The site on this YqcC-like domain-containing protein asks a nanobody to cover aromatic and aliphatic side chains spread across helices and loops, while also accommodating the acidic groups and hydrogen-bonding partners that lie among them. All structures here are models, and the effects on binding are estimated from them without any experimental test.

Target sequence: MGGAIMASKTPSASELFSLLDEIAHILREIGLNTERPTDAAMASTAPFCFDTLAFHAWLEWVFLPRMQQTIEQERNLAAPCNIAPLAEYQFATYAEPTHHLLALLTELDTQINAYFHLPMENQK

Starting nanobody: EVQLVESGGGLVQPGGSLRLSCAASGRTSSIYNMGWFRQAPGKGRELVASIFIGDGYTYYPDSVEGRFTISRDNAKRMVYLQMNSLRAEDTAVYYCAALAEFSSLNFHLYWGQGTQVTVSS

Folding the sequences together gives this model.
Amino acid sequence: MGGAIMASKTPSASELFSLLDEIAHILREIGLNTERPTDAAMASTAPFCFDTLAFHAWLEWVFLPRMQQTIEQERNLAAPCNIAPLAEYQFATYAEPTHHLLALLTELDTQINAYFHLPMENQK
Amino acid sequence: EVQLVESGGGLVQPGGSLRLSCAASGRTSSIYNMGWFRQAPGKGRELVASIFIGDGYTYYPDSVEGRFTISRDNAKRMVYLQMNSLRAEDTAVYYCAALAEFSSLNFHLYWGQGTQVTVSS
Repeated sequence: MGGAIMASKTPSASELFSLLDEIAHILREIGLNTERPTDAAMASTAPFCFDTLAFHAWLEWVFLPRMQQTIEQERNLAAPCNIAPLAEYQFATYAEPTHHLLALLTELDTQINAYFHLPMENQK
Repeated sequence: EVQLVESGGGLVQPGGSLRLSCAASGRTSSIYNMGWFRQAPGKGRELVASIFIGDGYTYYPDSVEGRFTISRDNAKRMVYLQMNSLRAEDTAVYYCAALAEFSSLNFHLYWGQGTQVTVSS
């Protein structure tokens, strides 16, 4: 056996947790944090709970905790994560300064897919 | 895949009206929201109208509310933008957009090619 195999392009779980924390921090910083929604609201079957939650509430209380749990428990994702297009569309209605938040969510898609060895989103 | 084709753009005088159309084809069953964005030269794209496919809820920013109306024809897979009381500042390329979710956390935003609207004397 030769030298050690170096893993150089895959983010660590620790790096992903830092990115998730940074997203949560920016939500608070720009005033988009909320009180915890009801369990019924968070159980909606609509995409991103659009019938019961504001997008930023779904992001804070459903998306971020679920992603953290998935990484902590070493579960697989069934398909590539591609949240940035949703965020781009939804933030177009926001008065708050969301450009940094969108940039972080775009980076998260890249890093999550690299971590889980999933293909990058293909627009074709 | 989803394909979007806009039509109905053109030159119109201030105070005039124009109706844009967007035809959606392909995997349209995964679309839950459609909208219109516009982009003036040197500016970013901005949302001017959107509609949820399920319940028909519509959204408009203040700059166009009361003047623009989004509507849909689900049977023909069409979305329309009726633009009234047009102003010079409405001059832009108008894009149809569709937001779809194919699987959990796998969202796709599709764009048409754009149609030019010019409001000029």

Numbering runs sequentially along each chain and follows no antibody scheme. In the starting model, CDR3 lays L105 against target W58 and F63, and F107 against target F48, I83 and L86. Binder N33, F37, L99 and L109 gather around target Y89, while binder Y32, F52 and E101 meet the target loop bearing P47, F48 and F50. This nanobody is the initial working design, and each step is compared with the working design at that point.

The first step combines Y59P in CDR2 with L105R in CDR3 and is predicted to be strongly deleterious. Binder Y59 originally rests on target T93, and L105 on two aromatic rings, but the variant cannot be placed reliably on the target. A charge among those rings and a proline constraining the backbone are both plausible causes, and the pair does not separate them.

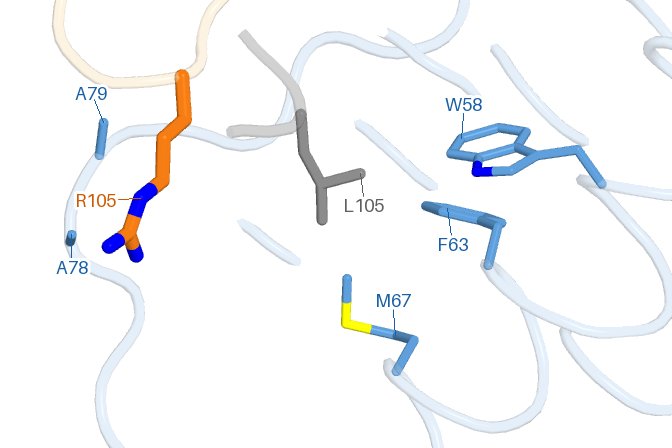
L105R is laid onto the earlier pose near target W58, F63 and M67, with the old side chain in gray, the new one in orange and target residues in blue. Here and below, any dashes link polar atoms that lie close in one sampled model; the discussion ignores those that don't recur across predictions.

F52R in CDR2 comes out far ahead in the prediction and enters the working design. Arginine lies against target F50, as phenylalanine did, and the hydrogen bond from binder N33 to target Y89 gives way to one from binder S50. A guanidinium group can form a cation–π interaction with an aromatic ring, which may account for the gain, although the rearrangement at Y89 could also contribute.

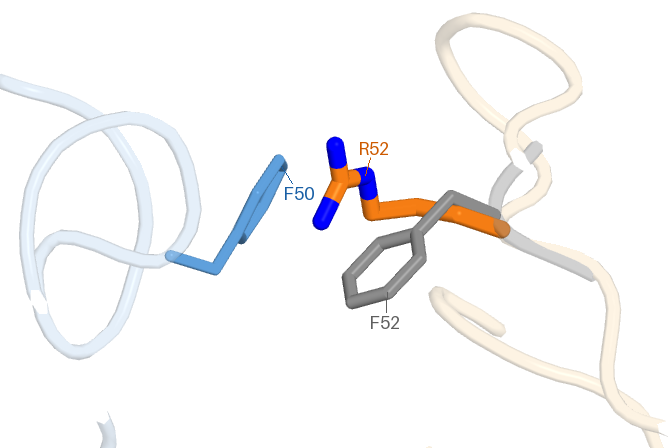
F52R is shown beside target F50.

Together, Y32N in CDR1 and L99F in CDR3 underperform by a wide margin in silico. In the working design, Y32 now has no persistent partner, whereas L99 sits against target L86 and Y89. The variant yields no dependable binding geometry. Crowding by the larger ring at position 99 is a reasonable suspicion, but this step cannot assign the loss to either substitution.

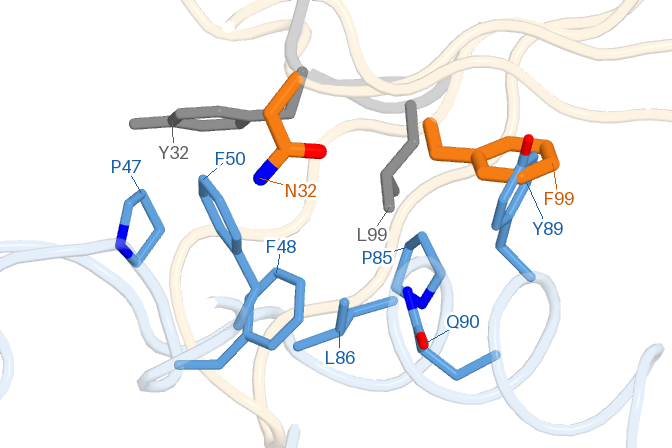
L99F and Y32N are laid onto the earlier pose near target P47, F48, F50, L86 and Y89.

The CDR3 substitution L105M is predicted to be deleterious. Leucine touches target W58, F63 and I83; methionine keeps F63 and the backbone hydrogen bond with N82 but trades W58 and I83 for M67. A new hydrogen bond from binder N106 to the backbone of target P80 does not compensate. The branched leucine probably fits this hydrophobic patch better than a longer, more flexible chain.

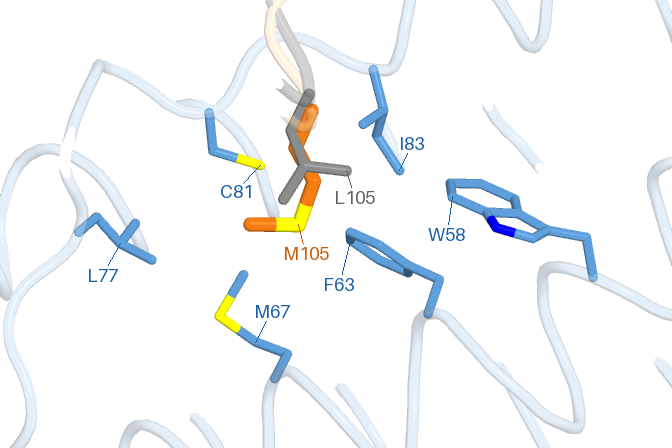
L105M is shown among target W58, F63, M67 and I83.

Pairing E101Q with S103G, both in CDR3, puts the variant far ahead in the prediction, and both are carried forward. Glutamine retains the contact that glutamate made with target P47, glycine gives up the serine's glancing touch on target A79, and binder L105 gains target C81. Removing a negative charge beside a nonpolar loop may help, as may the backbone freedom of glycine, but neither effect is isolated.

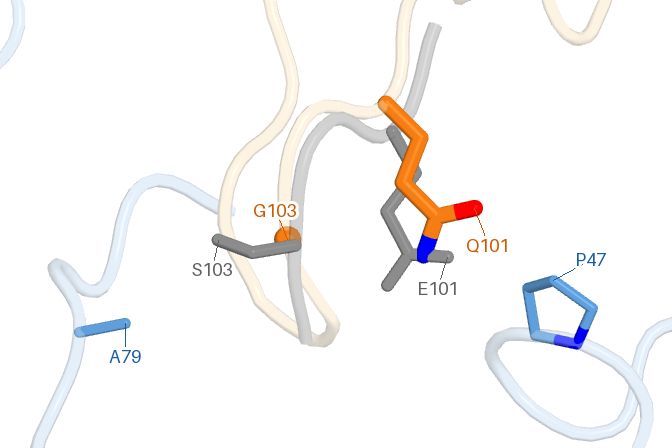
E101Q and S103G are shown with target P47 and A79.

The next step, Y59F in CDR2 with L99I in CDR3, falls far behind in the prediction. Phenylalanine still meets target T93, and isoleucine adds target P85 to the leucine's L86 and Y89. Elsewhere, however, binder framework residue L47 leaves target A92, and the hydrogen bonds from binder S50 to target Y89 and binder H108 to target E121 disappear. Either the missing hydroxyl or the β-branched side chain might shift how the nanobody sits.

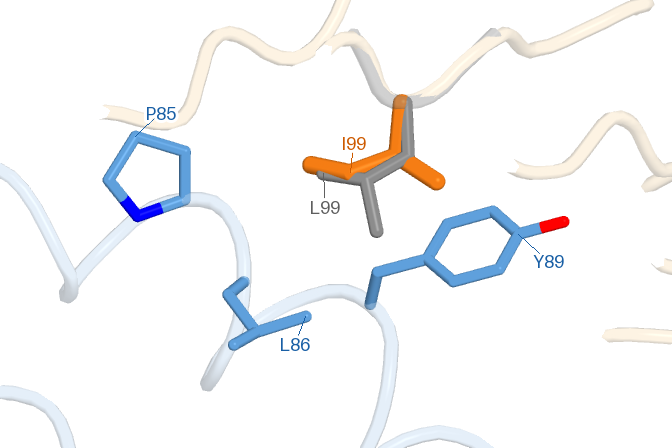
L99I is shown against target P85, L86 and Y89.

On its own, L99F is predicted to be strongly deleterious. The nanobody adopts a different pose, in which phenylalanine contacts target P47 and F48 in place of the leucine's partners, L86 and Y89. This suggests that the original space cannot hold an aromatic ring, and that L99F could have been enough to cause the earlier loss alongside Y32N.

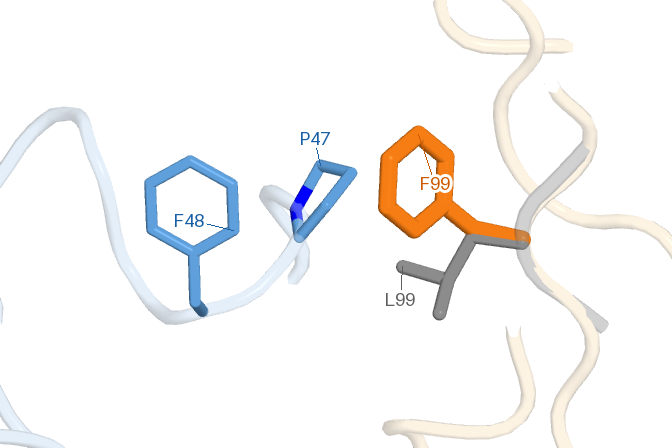
L99F is shown near target P47 and F48, with the old binder laid onto the new pose.

F107M in CDR3 greatly underperforms in silico. Phenylalanine bridges target F48, I83 and L86 while its backbone hydrogen-bonds to N82; with methionine, the model finds no trustworthy placement for the nanobody. Hydrophobicity alone thus seems insufficient, and the broad, rigid ring may be what ties the target's loop and helix to CDR3.

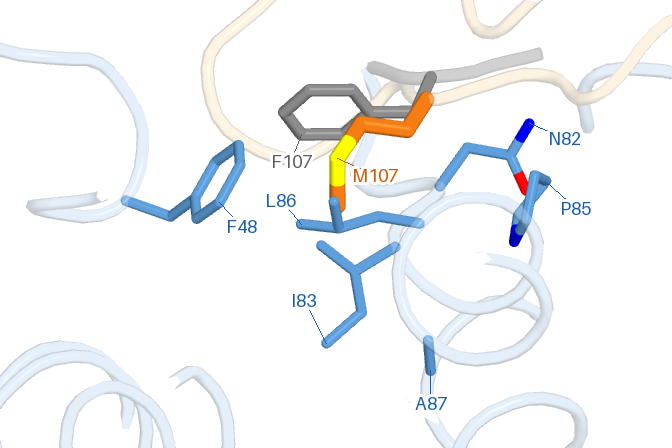
F107M is laid onto the earlier pose among target F48, N82, I83 and L86.

In CDR1, G35P is predicted to be highly deleterious. Glycine makes a backbone hydrogen bond to target Y89, whereas proline, which has no amide hydrogen, only rests against it. Binder N33 regains its hydrogen bond to Y89, but binder M34 loses its backbone bond to that residue, L109 loses its contact with it, and L47 leaves target A92. The proline ring probably distorts the recess that receives the tyrosine.

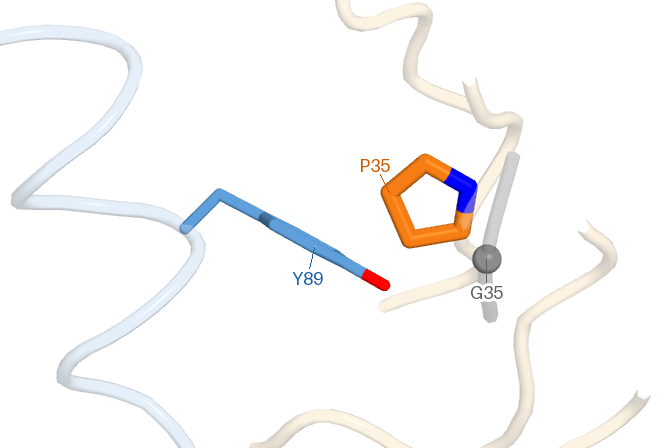
G35P is shown next to target Y89.

With L105F in CDR3, the design comes out far behind in the prediction. The ring keeps target F63 and C81 and reaches R66, M67 and L77, but gives up W58 and I83. The backbone bond with target N82 persists, and binder N106 again bonds to target P80. Methionine lost the same two partners, so reaching W58 and I83 appears to matter more than spreading over a wider surface.

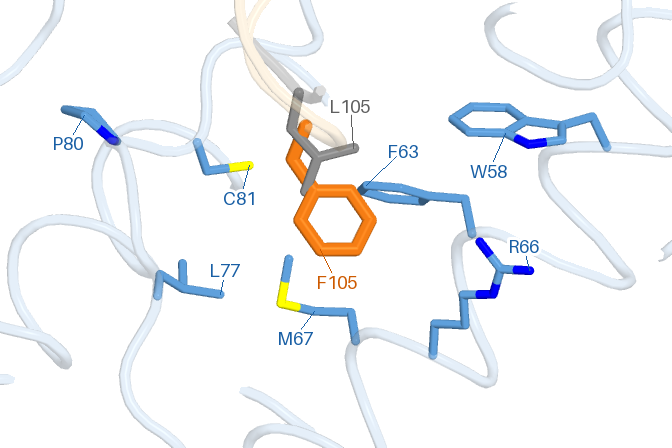
L105F is shown among target W58, F63, R66, M67, L77 and C81.

N33L in CDR1 is predicted to be neutral and is not retained. Leucine lies against target Y89 just as asparagine does, while binder L99 gains target P85 and binder H108 loses its hydrogen bond to target E121. The asparagine amide makes no hydrogen bond to Y89 in the working design, which may explain why a nonpolar side chain of similar size serves equally well.

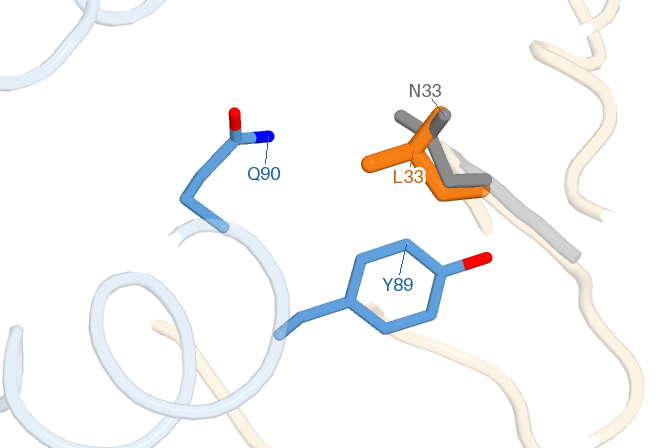
N33L is shown with target Y89 and Q90.

Returning an aromatic ring to CDR2 through R52Y underperforms in silico. Tyrosine preserves the contact with target F50, but binder Y32 loses target P47 and F50, and binder M34 loses its backbone bond to target Y89. New contacts from binder N33 to Y89 and binder L47 to target T93 do not offset this. Arginine now leads both aromatic residues tried here, consistent with a preference for a flexible cation beside F50.

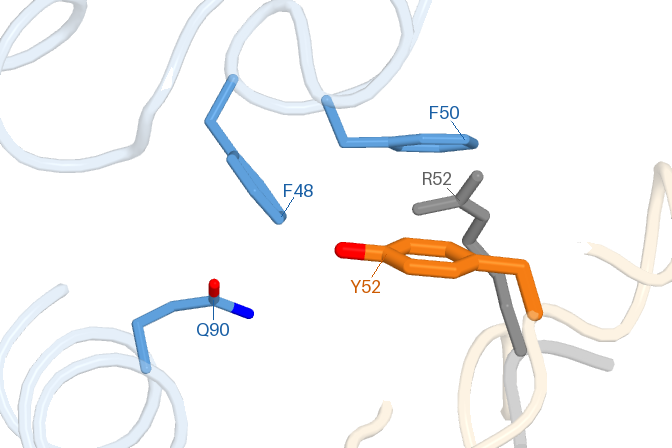
R52Y is shown near target F48, F50 and Q90.

Y59D, also in CDR2, comes out behind in the prediction. Tyrosine covers target T93, whereas the short, charged aspartate holds no lasting contact. Binder L47 picks up T93, but the backbone bond from binder G35 to target Y89 is lost. The reach of the aromatic ring seems useful at this edge of the site.

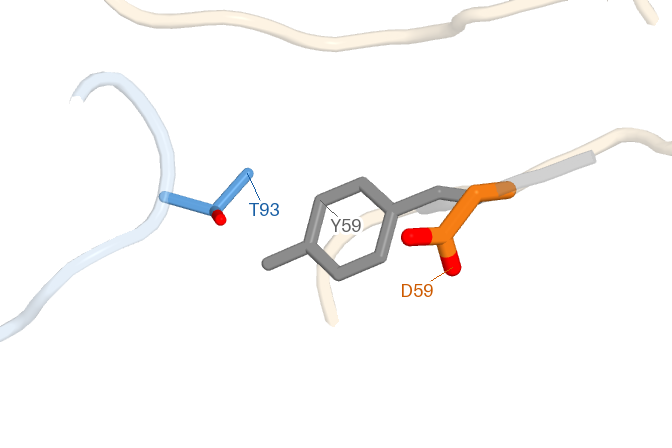
Y59D is shown beside target T93.

The combination of Y59S in CDR2 and L109Y in CDR3 is predicted to be strongly deleterious. Serine only grazes target T93. Tyrosine keeps the leucine's contacts with target P85, E88 and Y89 and adds a hydrogen bond to the Y89 backbone. Binder L99 gains P85, yet binder Y32 loses target P47 and F107 loses target I83. Lost coverage at position 59 and added bulk at 109 may both contribute.

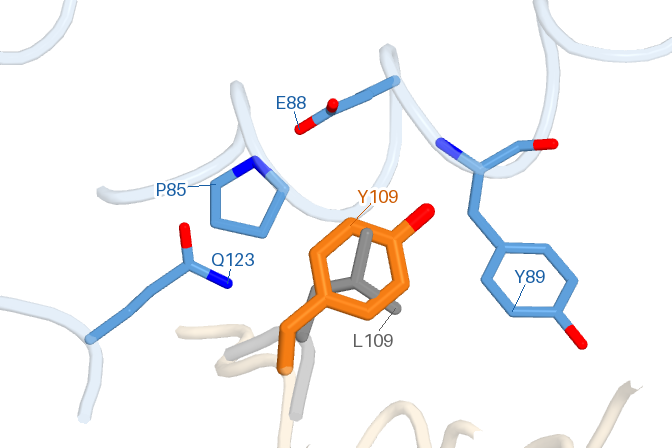
L109Y is shown with target P85, E88, Y89 and Q123.

Y32M in CDR1 outperforms the working design in silico and is adopted. Tyrosine at this stage touches target P47 and F50; methionine keeps both and adds F48. Its flexible, nonpolar chain probably follows the contour of this proline- and phenylalanine-rich loop more closely than a rigid phenol can.

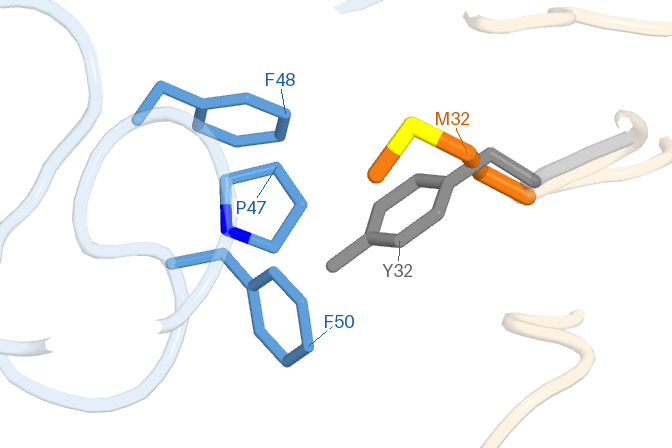
Y32M is shown against target P47, F48 and F50.

For H108Y in CDR3, the predicted effect is neutral, and histidine stays. Histidine only brushes target N82, P85, E121 and N122 in this model. Tyrosine settles against E121 and Q123, while binder N106 loses its own contact with E121, so the change may simply exchange one peripheral contact for another.

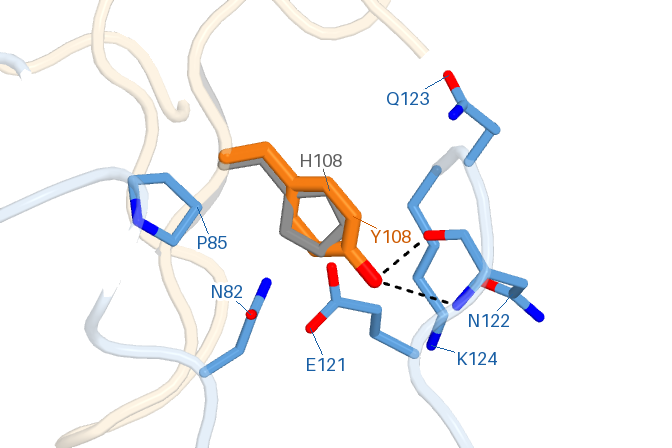
H108Y is shown near target N82, P85, E121, N122 and Q123.

The best design overall carries Y32M, F52R, E101Q and S103G. It comes out far ahead of the starting nanobody in the prediction, and its interface is modeled with confidence.

Final nanobody: EVQLVESGGGLVQPGGSLRLSCAASGRTSSIMNMGWFRQAPGKGRELVASIRIGDGYTYYPDSVEGRFTISRDNAKRMVYLQMNSLRAEDTAVYYCAALAQFGSLNFHLYWGQGTQVTVSS

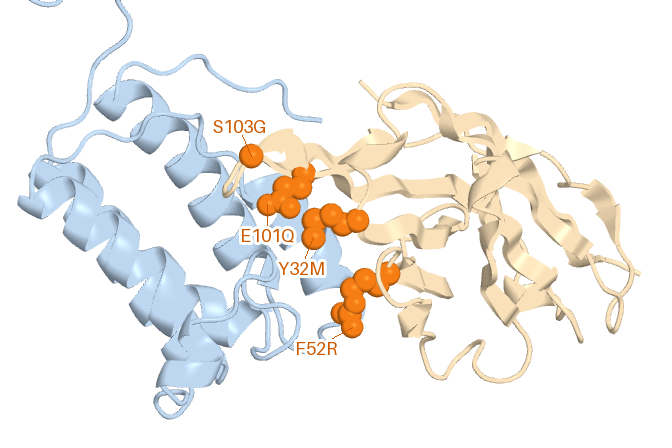
The whole final complex is shown with the target in pale blue, the binder in pale orange and the side chains that differ from the start as orange spheres.

For this target, the predictions favor a closely fitted hydrophobic CDR3. That means leucine at binder position 105 to reach target W58, F63, C81 and I83, phenylalanine at 107 to span target F48, I83 and L86, and backbone hydrogen bonds from both to target N82. Around target Y89, they favor keeping binder L99 and G35, in an arrangement that also includes F37, L109 and hydrogen bonds from S50 and the M34 backbone.

Along the target loop from P47 to F50, the preferred binder residues are methionine at 32, arginine at 52 and glutamine at 101, the last supported only in combination with glycine at 103. Tyrosine at binder position 59 covers target T93, while positions 33 and 108 tolerate leucine and tyrosine, respectively. The predictions argue against phenylalanine at 99 or 105, methionine at 105 or 107, proline at 35, aspartate at 59, and phenylalanine or tyrosine in place of arginine at 52.